# Design review: an antibody Fv against a Bacteroidota DUF4440 domain-containing protein

The starting design was an antibody Fv modelled against a DUF4440 domain-containing protein from Bacteroidota. All structures and outcomes here were computed, and none was measured in an experiment.

Target sequence: MRNCVLTLLLLSLSYFAIAQSKADQDEIYGILNRQNGDWNRGDVKSFMKGYWESDSLMFVGKNGVTYGYNQTYENYLKRYPDRASMGTLKFEFINLTFPAKNAAFLVGKWNLTRPEKGDIGGHYTLLWKKIKGKWLIICDHSS

Starting design: VH: QVQLVQSGAEVKKPGSSVKVSCKASGGTSDSRVFHWVRQAPGQGLEWIGRIDAKNGKTNYNQKFKGRATITADKSTSTAYMELSSLRSEDTAVYYCARLFVRRGRYKKYWGQGTLVTVSS VL: QIQLTQSPSSLSASVGDRVTITCSASSSVDQIYWYQQKPGKAPKAWIYYTDSLYSGVPSRFSGSGSGTDYTLTISSLQPEDFATYYCQQGKEPPYTFGGGTKVEIK

Computed backbone of the complex, before any changes:
């Protein structure tokens, strides 16, 4: 009797963990797909909504680390001042892992198709944290 | 002054190849991409392909893949388009084009065109 | 491949008329370019990114649209606007052109 109740409790906890993991994966991929669309409409402001709105946000680029949501936003506007520079963004998702229930690590590729200015692209890694029930990018390392 | 100067008109026999050149001169370029476009007599514009002169990457219209080869020479600021296995339907004016960006203003330059006539 | 259909294929209008040319894509595009070509001349780049005029293009020209449907408008047709106008999509290779619209002025 007691061993059967413990087994049923363990099975139900495993089911919740599997369902939570899939929901978390769907949310993270959904955010990135929305960002992809926002970029392709030229909407950098909406693109930024995937990022943690904090002075502690980190963006690691070729020239070092940018701290903060607002500075990251300004850097995107400077780097991509017009639609020709922004091009058409396509993400490729390589790997998504969950080191903890409220932390995720994503590896991917990005490409900007730019008919006149030439294509550019690279890889990125994204550290995510679930904050107040929402997945947010807290560190972006793009190369 | 920015210019795109193309090689002169050519008359070719069916089955042969043609190589058209496009030299960029007269300024600094913010764009690294050359496009090739053709226009048959009395017809519209047809995109052939492009090359990114910085890294040599190309994209082709599938209609011409296997017959068209686009190359660039960075040392002379010149792009080339070679079309092989020519047939009468390839008779057209061939244009190169390149975007130039200065102080946030766009200006796209076209070469003067190169007439390629394919006849026996 | 994304196909572009221009309408009308030709038109005739009087000086001062408002002229609208359409470009319809077979699937959604983000970028439409417009070109003007006069007989015997190379094309001239006219509009980029749907609604932005290249340097030196008269302000009577404007572009608009989204998704699959795009327009080029001449608010008050002038004699020098006699030309064929082409649209081109910039979303993905091959960067196809429309069939052209010939504008004739009396």
């Amino acid at each position: 009797m007691r061993n059967c109740v413990l087994t049923l409790l363990l099975l139900s906890l495993s089911y919740f963990a599997i369902a939570q993991s899939k929901a978390d994966q769907d949310e993270i991929y959904g955010i990135l797909n929305r960002q992809n669309g926002d970029w392709n409409r030229g909407d950098v402001k909406s693109f930024m909504k995937g990022y943690w709105e904090s002075d502690s946000l980190m963006f690691v680029g070729k020239n070092g680390v940018t701290y903060g949501y607002n500075q990251t936003y300004e850097n995107y506007l400077k780097r991509y001042p017009d639609r020709a520079s922004m091009g058409t963004l396509k993400f490729e998702f390589i790997n998504l892992t969950f080191p903890a229930k409220n932390a995720a690590f994503l590896v991917g590729k990005w490409n900007l198709t730019r008919p006149e200015k030439g294509d550019i692209g690279g890889h990125y890694t994204l550290l995510w944290k679930k904050i107040k029930g929402k997945w947010l990018i807290i560190c972006d390392h793009s190369s | 002054q920015v210019q795109l100067v193309q090689s002169g008109a050519e008359v070719k026999k069916p089955g042969s190849s043609v190589k058209v050149s496009c030299k960029a001169s007269g300024g600094t370029s913010d764009s690294r991409v050359f496009h090739w476009v053709r226009q048959a007599p009395g017809q519209g514009l047809e995109w052939i392909g492009r090359i990114d002169a910085k890294n040599g990457k190309t994209n082709y219209n599938q209609k011409f893949k296997g017959r068209a080869t686009i190359t660039a020479d960075k040392s002379t600021s010149t792009a080339y388009m070679e079309l092989s296995s020519l047939r009468s339907e390839d008779t057209a004016v061939y244009y190169c084009a390149r975007l130039f960006v200065r102080r946030g203003r766009y200006k796209k330059y076209w070469g003067q065109g190169t007439l390629v006539t394919v006849s026996s | 491949q994304i196909q572009l259909t221009q309408s009308p294929s030709s038109l005739s209008a009087s000086v001062g008329d408002r002229v609208t040319i359409t470009c319809s894509a077979s699937s959604s595009v983000d970028q439409i370019y417009w070109y003007q070509q006069k007989p015997g001349k190379a094309p001239k780049a006219w509009i980029y990114y749907t609604d932005s005029l290249y340097s030196g293009v008269p302000s009577r020209f404007s572009g608009s649209g989204s998704g699959t449907d795009y327009t080029l408008t001449i608010s008050s047709l002038q004699p020098e606007d006699f030309a064929t106008y082409y649209c081109q999509q910039g979303k993905e290779p091959p960067y196809t052109f429309g069939g052209g619209t010939k504008v004739e002025i009396k």

Numbering is sequential along each chain. Binder residues are marked VH or VL, and all others belong to the target.

The Fv sat mainly on the target loop from Arg114 to Asp119. VH Arg50 hydrogen-bonded to the backbone of Arg114 and Pro115 and formed a salt bridge with Asp119. VH His35 and VL Tyr95 lay against Pro115, while VH Val33, VH Leu99 and VH Lys108 surrounded Glu116, the lysine pairing with its charge. VH Tyr106 and VL Tyr49 covered a second patch, from Asp82 to Ala84.

## The heavy-chain loops over Glu116 and Asp82

The first variant combined VH p.Arg32Tyr and VH p.Asp52His. The arginine had hydrogen-bonded to the target's Lys117 backbone while lying near the like charge of Arg114, and the aspartate had grazed Gly118 and Asp119. Grafting the pair onto the running best, then the starting design, greatly loosened its predicted grip. No reliable pose emerged, so neither edit could be singled out.

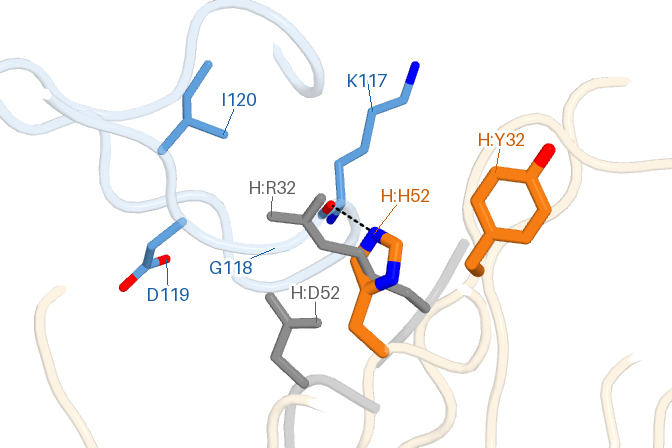
VH p.Arg32Tyr and VH p.Asp52His, with old side chains in gray, new ones in orange, and target Lys117, Gly118, Asp119 and Ile120 in blue. Only one of the repeated predictions is pictured each time, with dashes for its possible hydrogen bonds; the text counts only contacts that most of the models share.

VH p.Leu99His replaced the CDR-H3 leucine resting against target Glu116. The call for this edit was that predicted binding fell sharply. The variant could not be placed with confidence. A rigid, polar ring may have fitted poorly where an aliphatic side chain had met the glutamate.

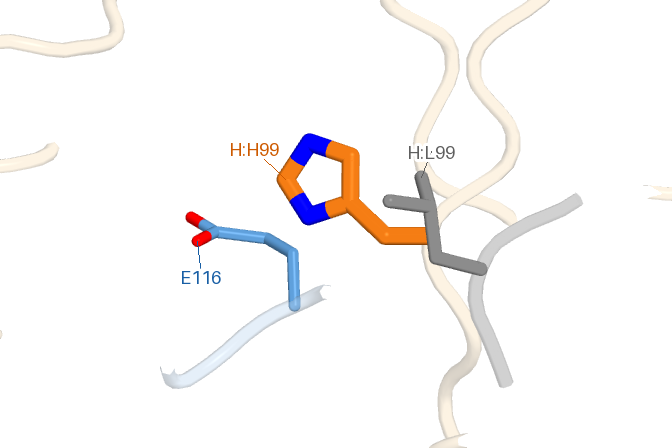
VH p.Leu99His beside target Glu116.

VH p.Tyr106Phe came with VL p.Lys91Val. The tyrosine had hydrogen-bonded to target Asp82 and leaned on Ala84, while the lysine had only brushed Thr88 and Thr113. Against this variant, the running best held a large advantage in modelled binding. The variant's pose was uncertain. Phenylalanine lacks the hydroxyl for the bond to Asp82, a plausible cost, although the valine could also have contributed.

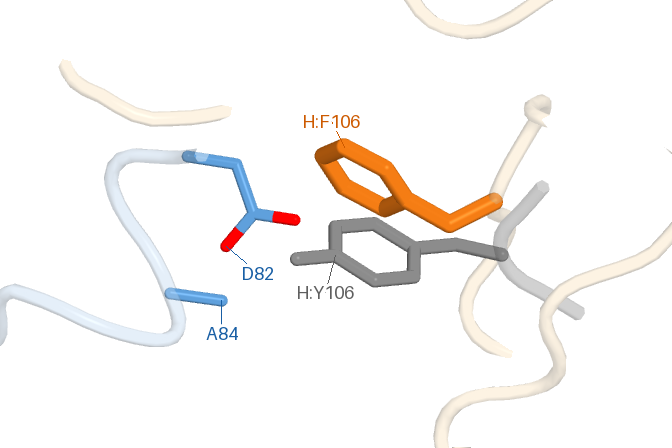
VH p.Tyr106Phe with target Asp82 and Ala84.

VH p.Ser31Tyr and VH p.Arg32Tyr changed CDR-H1 neighbours that had hydrogen-bonded to the target backbone at Glu116 and Lys117, respectively. Adding them left the predicted grip about the same, and they were not kept. VH Tyr31 lay against Lys117, and VH Tyr32 found no lasting partner. New packing or reduced repulsion may have offset the lost bonds. Tolerance of VH Tyr32 here also made VH p.Asp52His the likelier problem in the first variant.

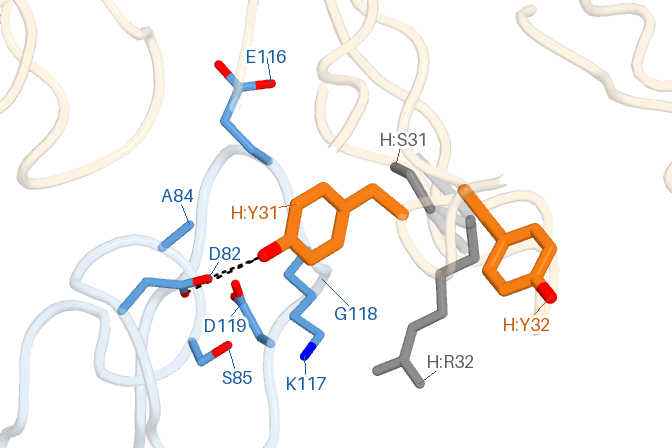
VH p.Ser31Tyr and VH p.Arg32Tyr with target Asp82, Ala84, Ser85 and Glu116 through Asp119.

VH p.Tyr106Arg, made alone, replaced the ring that touched target Asp82 and Ala84. The computed verdict was that binding went steeply down. No dependable pose was found. Although arginine could in principle pair with Asp82, a flexible cation was apparently no substitute for tyrosine's flat ring and hydroxyl.

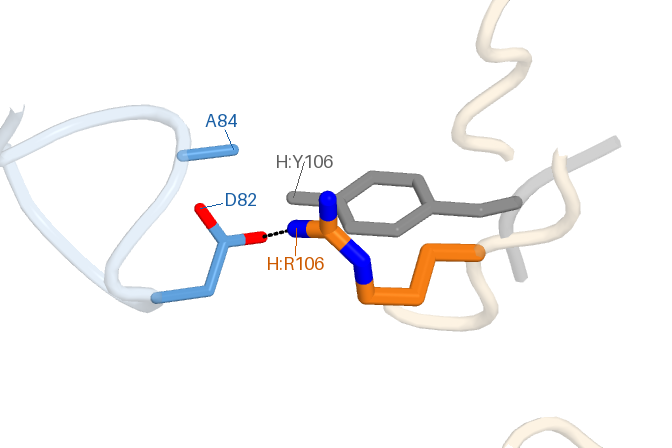
VH p.Tyr106Arg next to target Asp82 and Ala84.

## Around Pro115 and Lys117

VH p.His35Trp was paired with VL p.Asp30Val. The histidine had rested on target Pro115 and hydrogen-bonded to its backbone, and the aspartate had skimmed Asn40 and Thr88. In predicted binding against the running best, the advantage went to the variant, and both edits were carried forward.

VH Trp35 preserved the histidine's contacts and also reached Glu116, while VL Val30 stayed peripheral. Elsewhere, VH Asp30 gained a salt bridge to Lys117, VH Leu99 met that same lysine, and VL Tyr54 hydrogen-bonded to Glu116, though VH Arg32 lost its bond to Lys117. The larger indole probably added packing while keeping a hydrogen-bond donor, but its effect was not separated from the valine's.

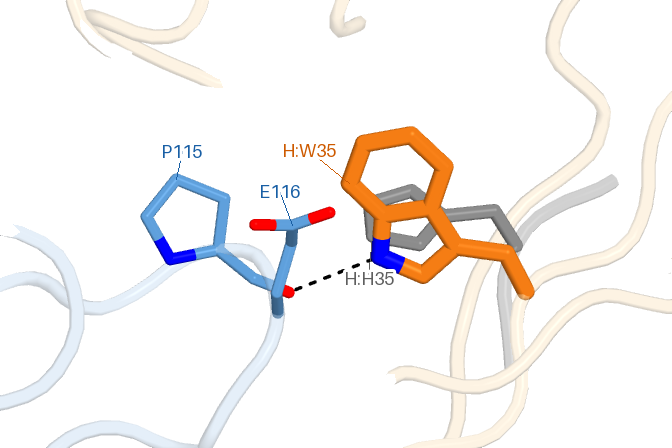
VH p.His35Trp with target Pro115 and Glu116.

Next came VH p.Asp30Glu with VH p.Arg32Tyr. The aspartate had paired with target Lys117. The arginine, still near Arg114, had by now bonded to the Asp119 backbone. Grafting these edits onto the running best improved its modelled grip, and both were kept. VH Glu30 maintained the salt bridge, VH Tyr32 made no persistent contact, and VH Leu99 lost touch with Lys117. Relief of charge repulsion, the longer reach of glutamate, or both could explain the gain.

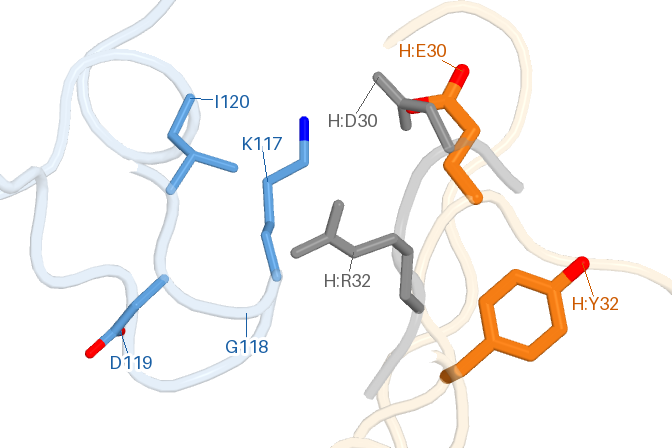
VH p.Asp30Glu and VH p.Arg32Tyr with target Lys117 through Ile120.

VH p.Glu30Asp shortened the partner of target Lys117 again, alongside VL p.Gly90Leu at a glycine in marginal contact with Thr88 and Pro115. The call was that predicted binding went down, so the running best stood. The salt bridge survived, VL Leu90 pressed on Pro115, VH Ser31 met Lys117, and VL Tyr33 bonded to Glu116. However, VH Trp35 lost Glu116, and VH Tyr106 lost Asp82 and Ala84. The leucine's bulk may have shifted the Fv, though the shorter acid could share the blame.

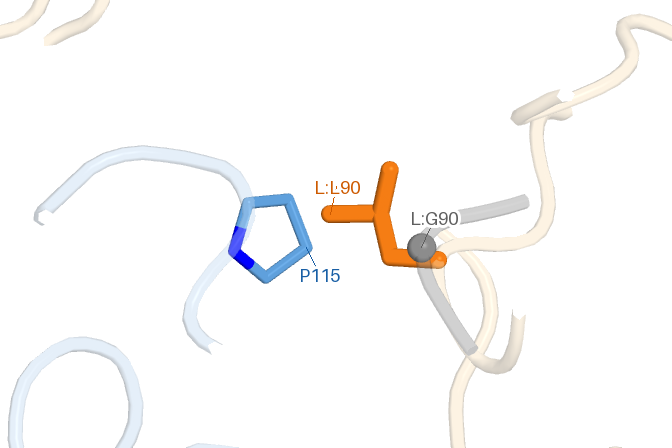
VL p.Gly90Leu beside target Pro115.

## CDR-H3 and the light-chain flank

VH p.Leu99His returned with VL p.Gln31Glu. The leucine had lain against target Glu116, and the glutamine had lightly touched Pro115. Compared with this variant, the running best was far ahead in computed binding. There was no trustworthy pose to inspect. The result matched that of the histidine alone, leaving the added acid's effect unknown.

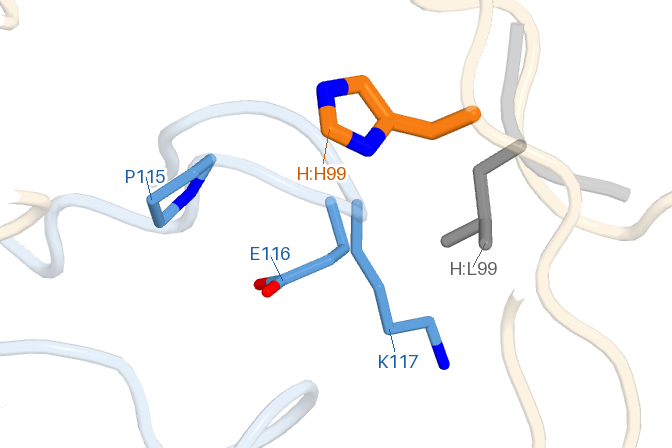
VH p.Leu99His with target Pro115, Glu116 and Lys117.

VL p.Tyr49Asn and VL p.Tyr95Phe altered a tyrosine covering target Arg83 and Ala84 and another resting on Pro115. Introducing them left the expected grip essentially unchanged, and neither was adopted. VL Asn49 still touched Arg83 but not Ala84, while VL Phe95 held Pro115 and added Thr113. The ring at VL position 95 seemed to matter more than its hydroxyl, although opposing effects of the edits might have cancelled.

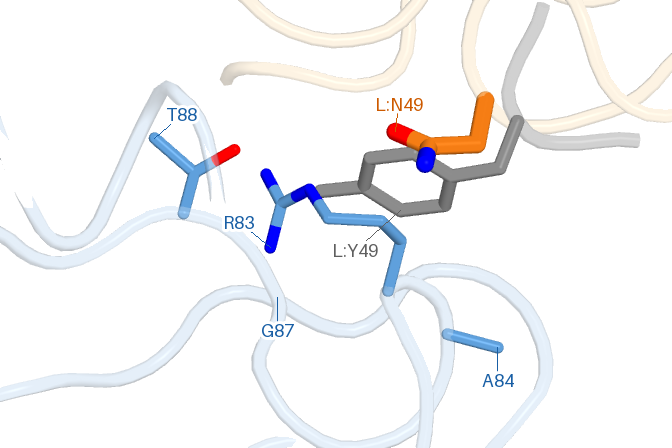
VL p.Tyr49Asn with target Arg83, Ala84, Gly87 and Thr88.

VL p.Lys91Asn changed a CDR-L3 residue at the fringe of target Thr88 and Thr113. The prediction for this single edit was that binding went up, and the variant became the running best. VL Asn91 remained marginal, so its own contacts did not explain the gain. VL Gln31, however, now bonded to the Thr113 backbone and lay on Pro115, and VL Tyr49 reached Gly87, while VL Tyr33 lost Pro115. A shorter, neutral side chain may have let the neighbouring loops settle closer.

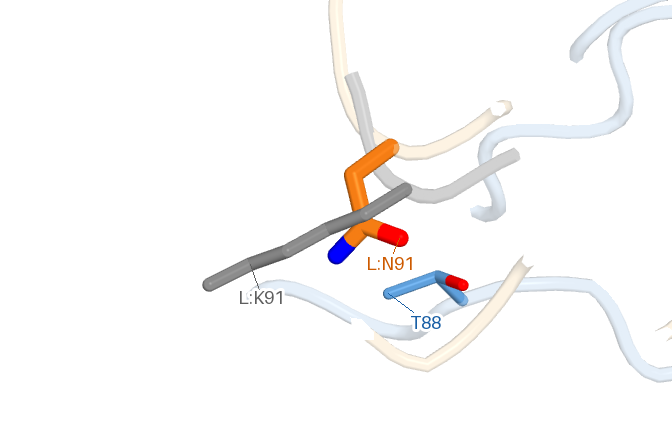
VL p.Lys91Asn near target Thr88.

## The Asp82 patch and the Arg114 to Asp119 loop

VH p.Tyr106Trp was combined with VL p.Gln31Gly. By then the tyrosine hydrogen-bonded to target Asp82 and Lys117 and lay against both, as well as Ala84. The glutamine bonded to Thr88 and the Thr113 backbone and touched Pro115. In predicted binding, the advantage lay heavily with the running best.

VH Trp106 kept the Asp82 bond and Lys117 packing but lost the tyrosine's other contacts, and VL Gly31 had no stable partner. VL Tyr49 also lost a bond to the Gly87 backbone, while VL Val30 gained contact with Asn40. Both edits removed interactions, so either could have driven the decline.

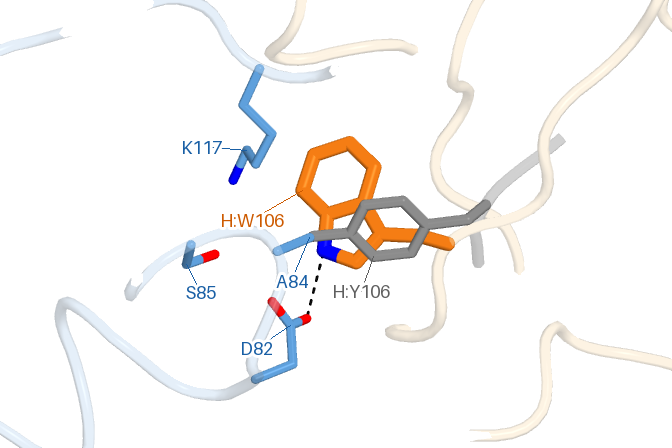
VH p.Tyr106Trp with target Asp82, Ala84, Ser85 and Lys117.

VH p.Leu99Ile and VH p.Tyr106Asn changed the leucine on target Glu116 and the tyrosine spanning Asp82, Ala84 and Lys117. Grafting them onto the running best severely weakened its modelled grip. No convincing pose was obtained. Asparagine was probably too short to span the tyrosine's partners, and isoleucine's branching near the backbone may have disturbed packing, but neither was tested alone.

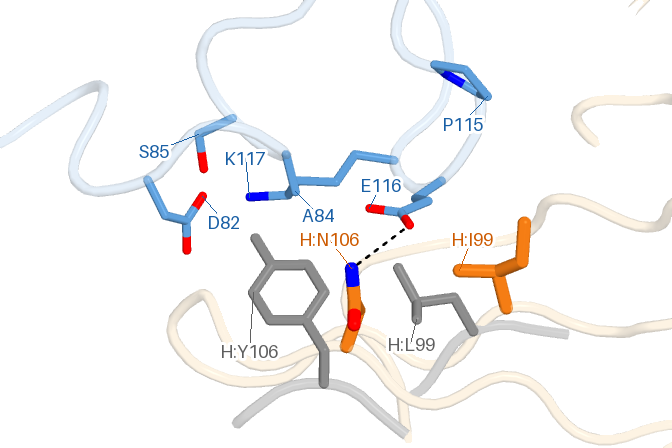
VH p.Leu99Ile and VH p.Tyr106Asn with target Asp82, Ala84, Ser85 and Pro115 through Lys117.

VH p.Arg50Glu reversed the charge of the residue that bonded to the target backbone at Arg114 and Pro115, rested on that proline, and paired with Asp119. The call was a large drop in predicted binding, and the edit was discarded. The variant's placement was unresolved. A glutamate side chain cannot donate those hydrogen bonds and would probably repel Asp119.

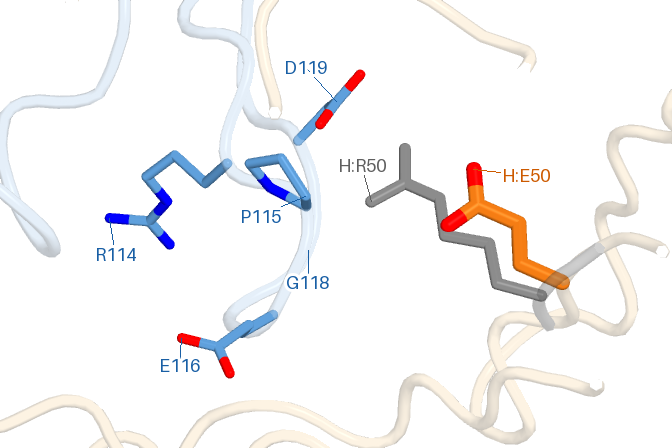
VH p.Arg50Glu laid onto the earlier design's pose, with target Arg114, Pro115, Glu116, Gly118 and Asp119.

## The interface as a whole

The best design overall carried VH p.Asp30Glu, VH p.Arg32Tyr, VH p.His35Trp, VL p.Asp30Val and VL p.Lys91Asn. It was predicted to bind far better than the start, with moderate confidence in the modelled interface.

Final design: VH: QVQLVQSGAEVKKPGSSVKVSCKASGGTSESYVFWWVRQAPGQGLEWIGRIDAKNGKTNYNQKFKGRATITADKSTSTAYMELSSLRSEDTAVYYCARLFVRRGRYKKYWGQGTLVTVSS VL: QIQLTQSPSSLSASVGDRVTITCSASSSVVQIYWYQQKPGKAPKAWIYYTDSLYSGVPSRFSGSGSGTDYTLTISSLQPEDFATYYCQQGNEPPYTFGGGTKVEIK

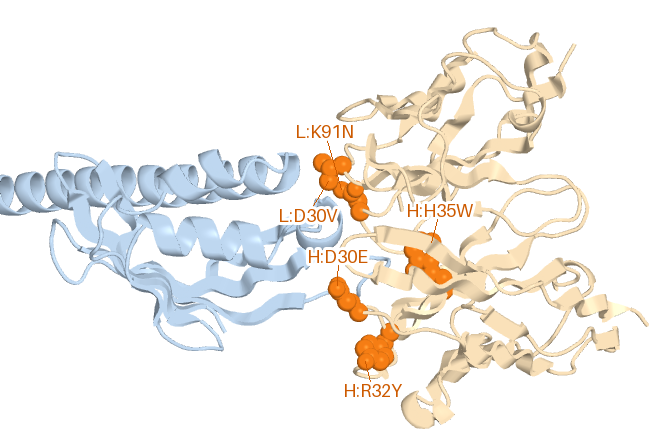
The final complex, with the target in pale blue, the binder in pale orange, and side chains that differ from the start as orange spheres.

The predictions favored a binder that enclosed target Pro115 and Glu116 and complemented that loop's charges: VH Arg50 for Asp119 and the backbone, VH Lys108 for Glu116, and an acid at VH position 30 for Lys117. They favored leucine at VH position 99 and tyrosine at VH position 106, where ring and hydroxyl linked the Asp82 patch to Lys117. Aromatic rings at VH position 35 and VL position 95 and a hydrogen-bonding VL Gln31 completed the preferred surface around Pro115, on evidence from paired edits. At VL position 91, neutral asparagine was preferred to lysine.

The clearest choices to avoid, each predicted to be damaging alone, were VH Glu50, VH His99 and VH Arg106. Paired edits also cautioned against the other replacements of VH Tyr106, histidine at VH position 52, bulk at VL Gly90, and removal of the VL Gln31 side chain.